A glutamate in a surface loop of a Methylacidiphilum peroxiredoxin marks the site that this nanobody is modelled to cover. Beyond it lie a tyrosine-bearing strand and a helix rich in leucine. All structures and binding effects here are computed predictions, and they may be mistaken.

Target sequence: MIKILTFILTVSRQSSRYQQFLEKLFFYHNQGYQIYIFCLDEGVKEIESLATLAEGVHVLGCAYANQARSLPVIEKATYGGLGLLADLIFGSDLIMAF

Starting nanobody: QVQLQESGGGLEQAGDSLRLSCAASGLTSSHYQMGWFRQAPGKEREFVAYIPWDADITYYTNSVKGRFTISRDNAKNTVYLQMNSLKPEDTAVYYCARKDFSLRGGSIVLRDYWGQGTQVTVSS

Predicted structure:
Amino acid sequence: MIKILTFILTVSRQSSRYQQFLEKLFFYHNQGYQIYIFCLDEGVKEIESLATLAEGVHVLGCAYANQARSLPVIEKATYGGLGLLADLIFGSDLIMAF
Amino acid sequence: QVQLQESGGGLEQAGDSLRLSCAASGLTSSHYQMGWFRQAPGKEREFVAYIPWDADITYYTNSVKGRFTISRDNAKNTVYLQMNSLKPEDTAVYYCARKDFSLRGGSIVLRDYWGQGTQVTVSS
């Protein structure tokens, strides 16, 4: 059974925590995990670049945070609220926040 | 298998109104995002509007704010785009897009679906 890791990403690449996030993402992706990234707060700024990162990396975002920052809606990303995040958490084997 | 069918497109005059429908069949997921995208000849497909299942928010591209309204009727499995105050620059093929999220045997399943498009033409 394929393992699922969900990242909760609250920071953009301007934060030192973003490099730590990427290191964990690539480590677990190389271990065969399916990766989901739920972006909120400043993390929504990274949706576009993360949406095309690799096969098995799926990007979702907080619709409110995206709209508040006037960011474009990215065709490959899925947008929702806390209900979507709760469903991701419930369906995941591992959760990490940054 | 999920299929989306757009309808309601046509030829209109500037200032007129038009309502597009996107009917979904074969669906069992209650957790989904529905949106509209459009593509004018020679241009890239662009976002128009979306509505998530679990939020009281709708989002629109700037050029349609105040003129277009997205809504849904869950009893009919249908999402609508009400297009008021039409302008020639709204001329495009309009596509509905749906993203389904579900848990299937303890695993996350995320599926993307697209309709075949409906033509909207607005003359000046």

Positions are counted sequentially along each chain, without an antibody numbering scheme. The glutamate is target E75, which forms a salt bridge with binder R45 and lies against binder F37 and W114. The binder's CDR2 loop sits near target Q67, V73 and Y79, while CDR3 reaches the helix carrying target L84, D87 and L88. Each step mutates the binder and is compared with the baseline, the best design so far.

The first step changes Q to M at position 33, in CDR1, and the predicted effect is neutral. Glutamine hydrogen-bonds to the backbone of target Y79 and rests against that residue. Methionine gives up the bond but packs on both T78 and Y79, apparently an even trade. The baseline keeps Q33.

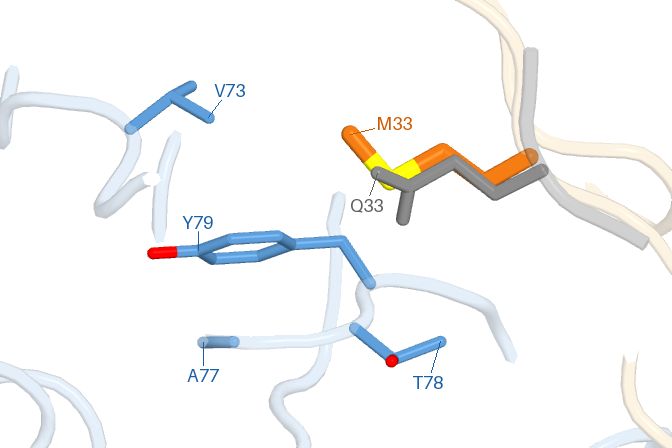
Q to M at position 33 near target T78 and Y79, with the old side chain gray, the new one orange and target residues blue. The close-ups each come from a single predicted structure, whose polar contacts are dashed; the text follows the consensus of the predictions, so the two can differ.

Next comes P to L at position 52, in CDR2, with a positive predicted effect. Both residues only graze target Y79 and G80, so direct contacts do not explain the gain. Removing proline may let the loop settle differently: binder Q33 gains target T78, while Y50 loses its packing on target Y79 and D54 its bond to target G81. L52 joins the baseline.

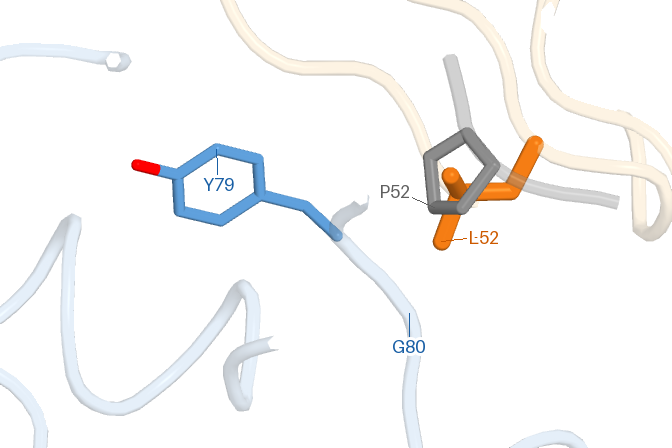
P to L at position 52, beside target Y79 and G80.

For K to M at position 99, in CDR3, the predicted effect is strongly negative. Lysine hydrogen-bonds to the backbone of target E75 and lies along A77 and T78. With methionine, no reliable complex emerges. Methionine offers a similar greasy stalk without the charged tip, which suggests that the polar end matters. K99 stays.

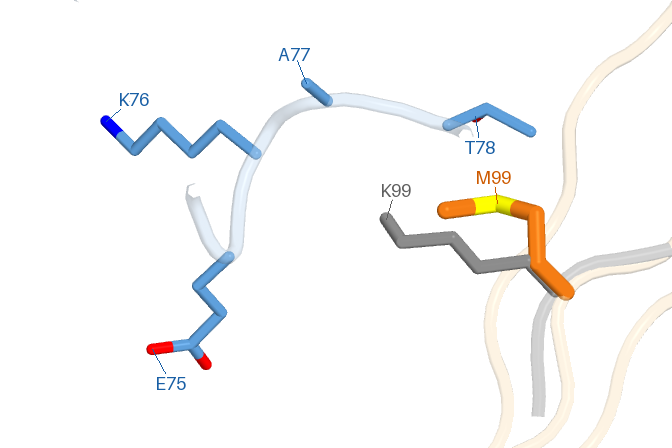
K to M at position 99, with target E75, K76, A77 and T78.

Three CDR3 mutations follow together: G to L at position 106, S to V at position 107 and L to F at position 110. Their predicted effect is negative. L106 only brushes the target, and V107 loses serine's faint contact with target I4. F110 extends leucine's packing on target Y36 to L60 and T78, but binder Q33 and K99 each lose some packing. The larger ring may displace its neighbours, though the cause cannot be isolated. None is kept.

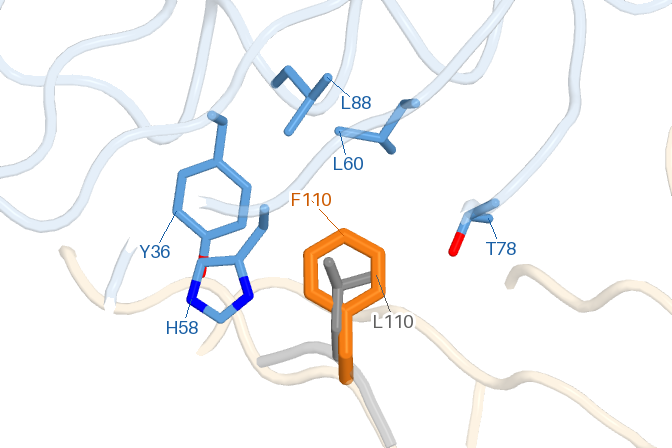
L to F at position 110, among target Y36, H58, L60, T78 and L88.

Pairing W to S at position 53 with F to L at position 101 has a positive predicted effect. In CDR2, serine gives up tryptophan's contact with target L84. In CDR3, leucine keeps phenylalanine's contacts with target L84 and L88 but misses D87. Binder Y50 and L52 now pack on target Y79, and T58 gains a backbone hydrogen bond to target Q67, although Q33 and L103 lose packing. Less bulk may let CDR2 seat better. Both mutations carry forward.

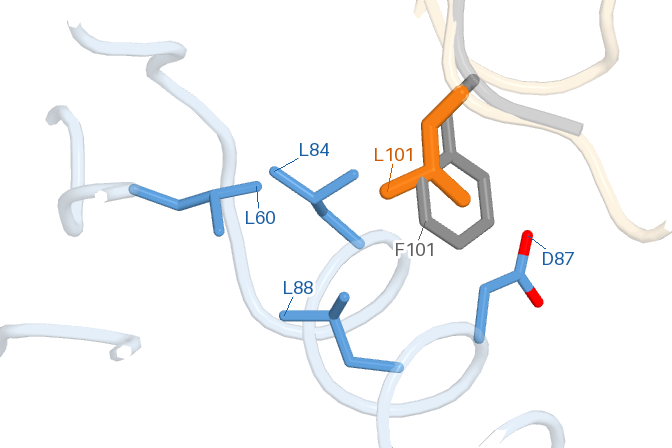
F to L at position 101, with target L60, L84, D87 and L88.

The next step combines K to G at position 99 with G to F at position 106, and the predicted effect is strongly negative. No dependable binding arrangement is found. Glycine removes the side chain that reaches target E75, A77 and T78, a plausible cause given the methionine result, but F106 may contribute too. The baseline stands.

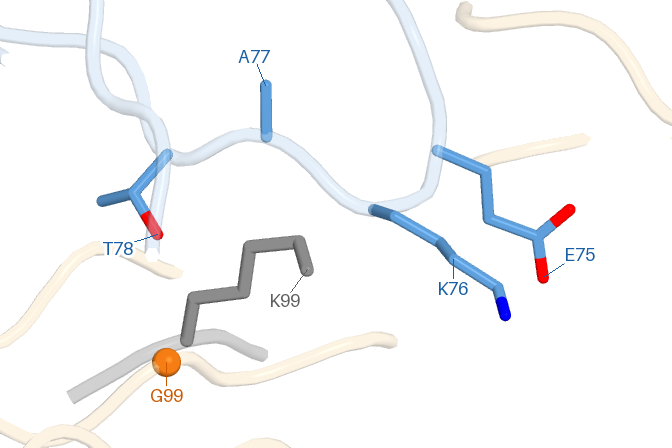
K to G at position 99, next to target E75, A77 and T78.

Changing L to F at position 101 leaves the prediction essentially unchanged. The ring recovers contact with target D87 while still covering L84 and L88. Either hydrophobic residue seems to fit, which points to S53 as the likelier source of the earlier gain. L101 remains in the baseline.

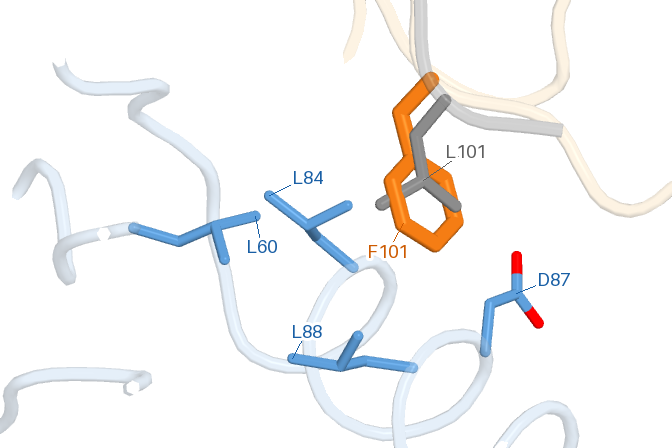
L to F at position 101, facing target L84, D87 and L88.

With L to Y at position 101, the predicted effect is negative. Tyrosine retains target L84 but loses L88, and binder H31 loses its hydrogen bond to target D87. Since phenylalanine is tolerated, the added hydroxyl is the likely problem, being costly to bury among leucines without a partner. The mutation is dropped.

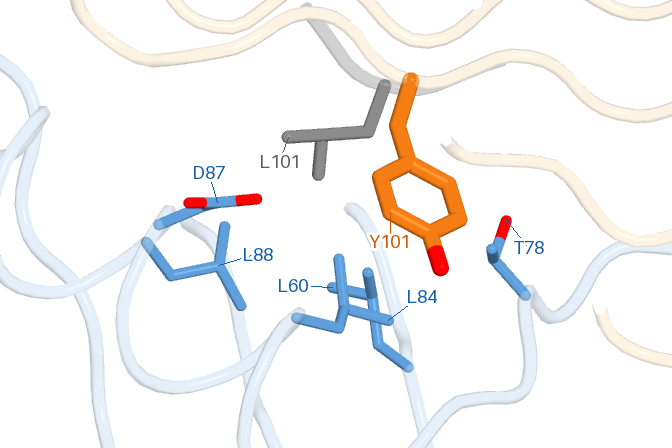
L to Y at position 101, with target L60, T78, L84, D87 and L88.

G to D at position 106 has a negative predicted effect. Glycine lies just within reach of target G91, whereas aspartate rests on target M1, and binder T58 loses its bond to target Q67. An acid may be unwelcome near target D93, or the loop may miss glycine's flexibility. G106 is retained.

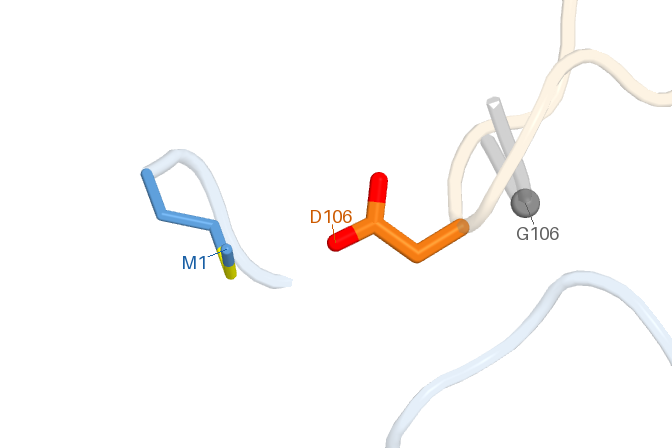
G to D at position 106, beside target M1.

For Y to K at position 50 together with L to W at position 110, the predicted effect is strongly negative. The original tyrosine covers target V73 and Y79, and the leucine meets target Y36 and T78. The variant yields no trustworthy complex. A charge on a hydrophobic patch or an oversized ring could each be responsible, and neither is kept.

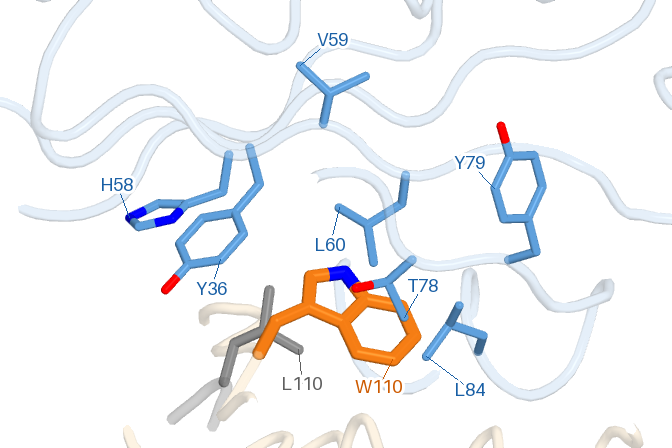
L to W at position 110, overlaid on the baseline's pose near target Y36, H58, L60 and T78.

The following step makes Q to M at position 33, L to F at position 101 and R to L at position 104, for a negative predicted effect. M33 again trades a hydrogen bond for packing, F101 reaches target D87, and neither residue at 104 holds a target contact. Elsewhere, binder Y59 loses its bond to target L71, and I108 slips off target L88. The first two mutations were each neutral alone, so L104 or the combination may be responsible. The baseline is unchanged.

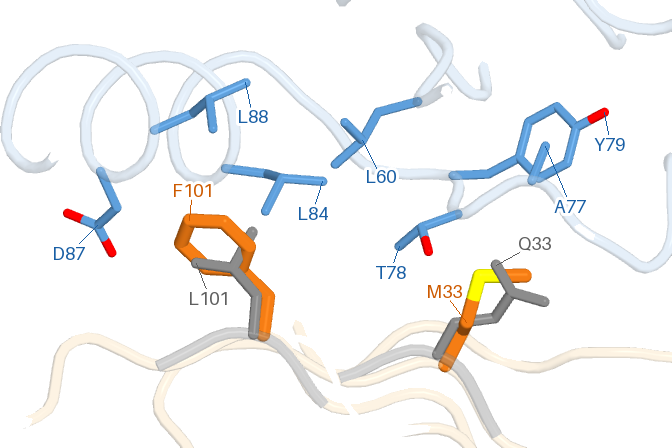
L to F at position 101 and Q to M at position 33, with target T78, Y79, L84, D87 and L88.

Combining Q to M at position 33, I to K at position 57 and R to L at position 104 has a neutral predicted effect. M33 packs on target T78 and Y79, K57 gives up isoleucine's contact with target Y64, and L104 stays clear of the target. Binder Y50 and Y59 gain target A63, perhaps offsetting lost bonds to target Q67 and L71. L104 is thus not always costly, but nothing carries forward.

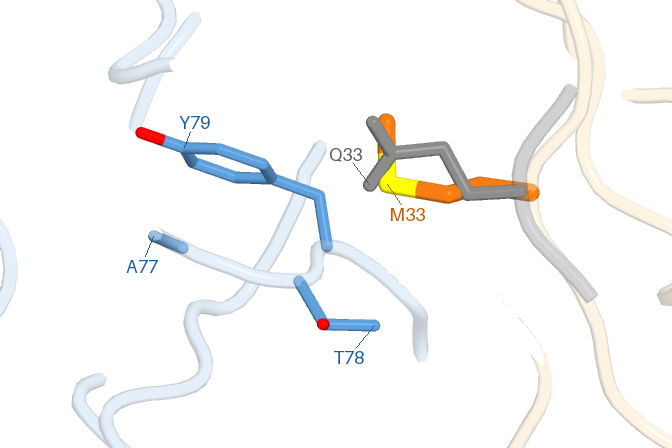
Q to M at position 33, alongside target A77, T78 and Y79.

Y to P at position 59, K to E at position 99 and I to A at position 108 together give a negative predicted effect. P59 loses tyrosine's bond to target L71 and most of its packing on Q67 and V73. A108 makes backbone hydrogen bonds with target Y36 and G91, but gives up packing on I4, Y36 and L88. E99 hydrogen-bonds to target T78 instead of E75. A complex is still predicted, unlike with methionine or glycine at 99, so a polar tip may partly substitute for lysine. All three are discarded.

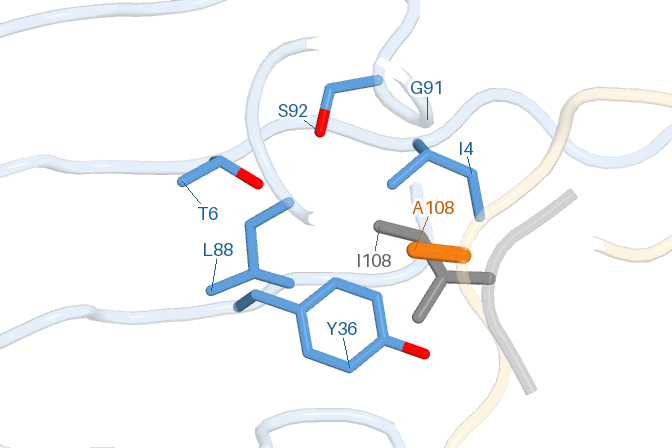
I to A at position 108, among target I4, Y36, L88 and G91.

The predicted effect of S to L at position 107 is negative. Both residues merely skim target I4, so leucine adds greasy surface with little to bury it against. Binder Y59 also loses its bond to target L71, a distant change that the local contacts do not explain. Serine stays.

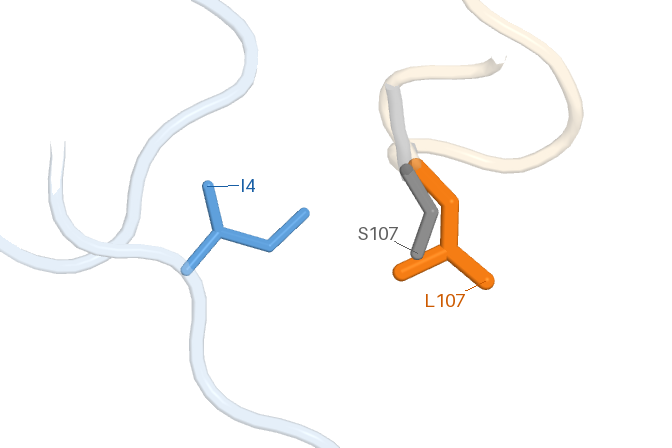
S to L at position 107, near target I4.

D to I at position 54, in CDR2, carries a strongly negative predicted effect. Aspartate only lightly touches target G83 and L84 in the baseline, and isoleucine makes no lasting contact, which hardly accounts for so large a drop. In the starting design, however, D54 hydrogen-bonds to the backbone there. Its carboxylate may complement exposed amide groups at the start of the helix, as isoleucine cannot. D54 is kept.

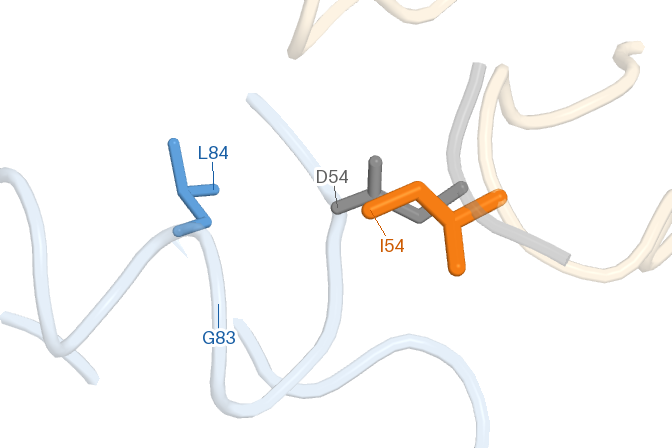
D to I at position 54, by target G83 and L84.

With S to A at position 29, L to F at position 101 and G to R at position 106, the predicted effect is positive. Position 29, in CDR1, stays off the target, and F101 regains target D87. R106 forms a salt bridge with target D93, while binder L103 settles on target D87 and F90. The salt bridge is an attractive explanation, since F101 alone was neutral and aspartate at 106 was unfavorable, but arginine is not tested by itself. All three enter the baseline.

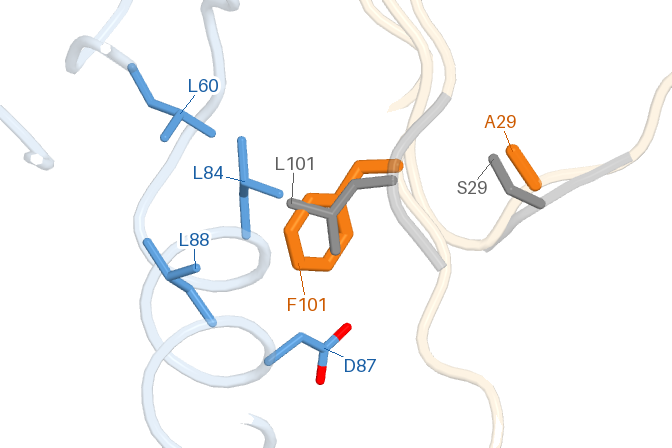
L to F at position 101 and S to A at position 29, with target L60, L84, D87 and L88.

D to F at position 54 plus L to K at position 103 produces a strongly negative predicted effect. F54 loses aspartate's light contacts with target G80, G81 and L84. K103 still lies on target D87, but forms no salt bridge and leaves F90. The result echoes isoleucine at 54, although either mutation could contribute. Neither is adopted.

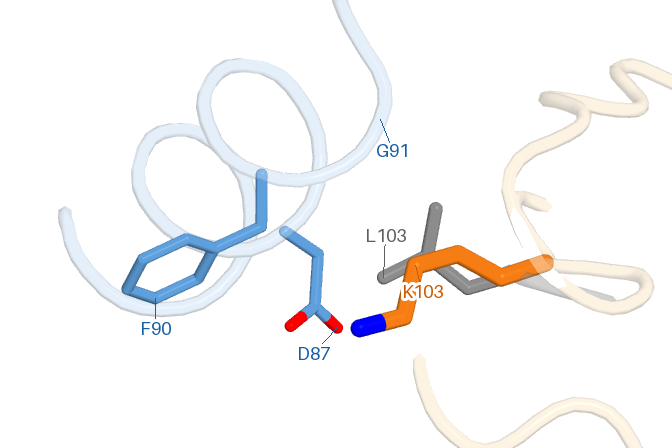
L to K at position 103, with target D87, F90 and G91.

The best design overall therefore carries A29, L52, S53 and R106, with position 101 back at its original phenylalanine. Its modelled interface is confident, and the predicted effect relative to the start is strongly positive.

Final nanobody: QVQLQESGGGLEQAGDSLRLSCAASGLTASHYQMGWFRQAPGKEREFVAYILSDADITYYTNSVKGRFTISRDNAKNTVYLQMNSLKPEDTAVYYCARKDFSLRGRSIVLRDYWGQGTQVTVSS

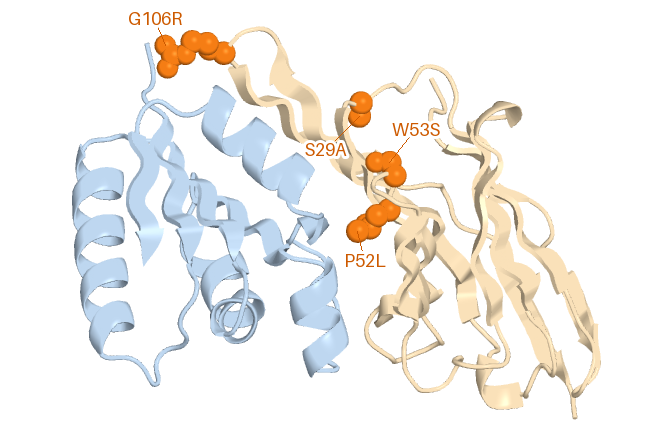
The final complex, with the target pale blue, the binder pale orange and side chains that differ from the start as orange spheres.

For this target, the predictions favor hydrophobic packing framed by well-placed polar groups. Keep binder K99 reaching the backbone of target E75, and D54 near the start of the target helix. The framework contacts around E75 persist, though they are never varied. Position 101 suits phenylalanine or leucine against target L84 and L88, and position 52 favors leucine over proline. Binder Y50, Y59, L103, I108 and L110 supply further packing that seems worth preserving, although they are only changed in combinations. A small residue at 53 and an arginine at 106, facing target D93, also appear helpful. The predictions disfavor nonpolar replacements at 54 or 99, tyrosine at 101, aspartate at 106, leucine at 107 and, less certainly, large rings at 110.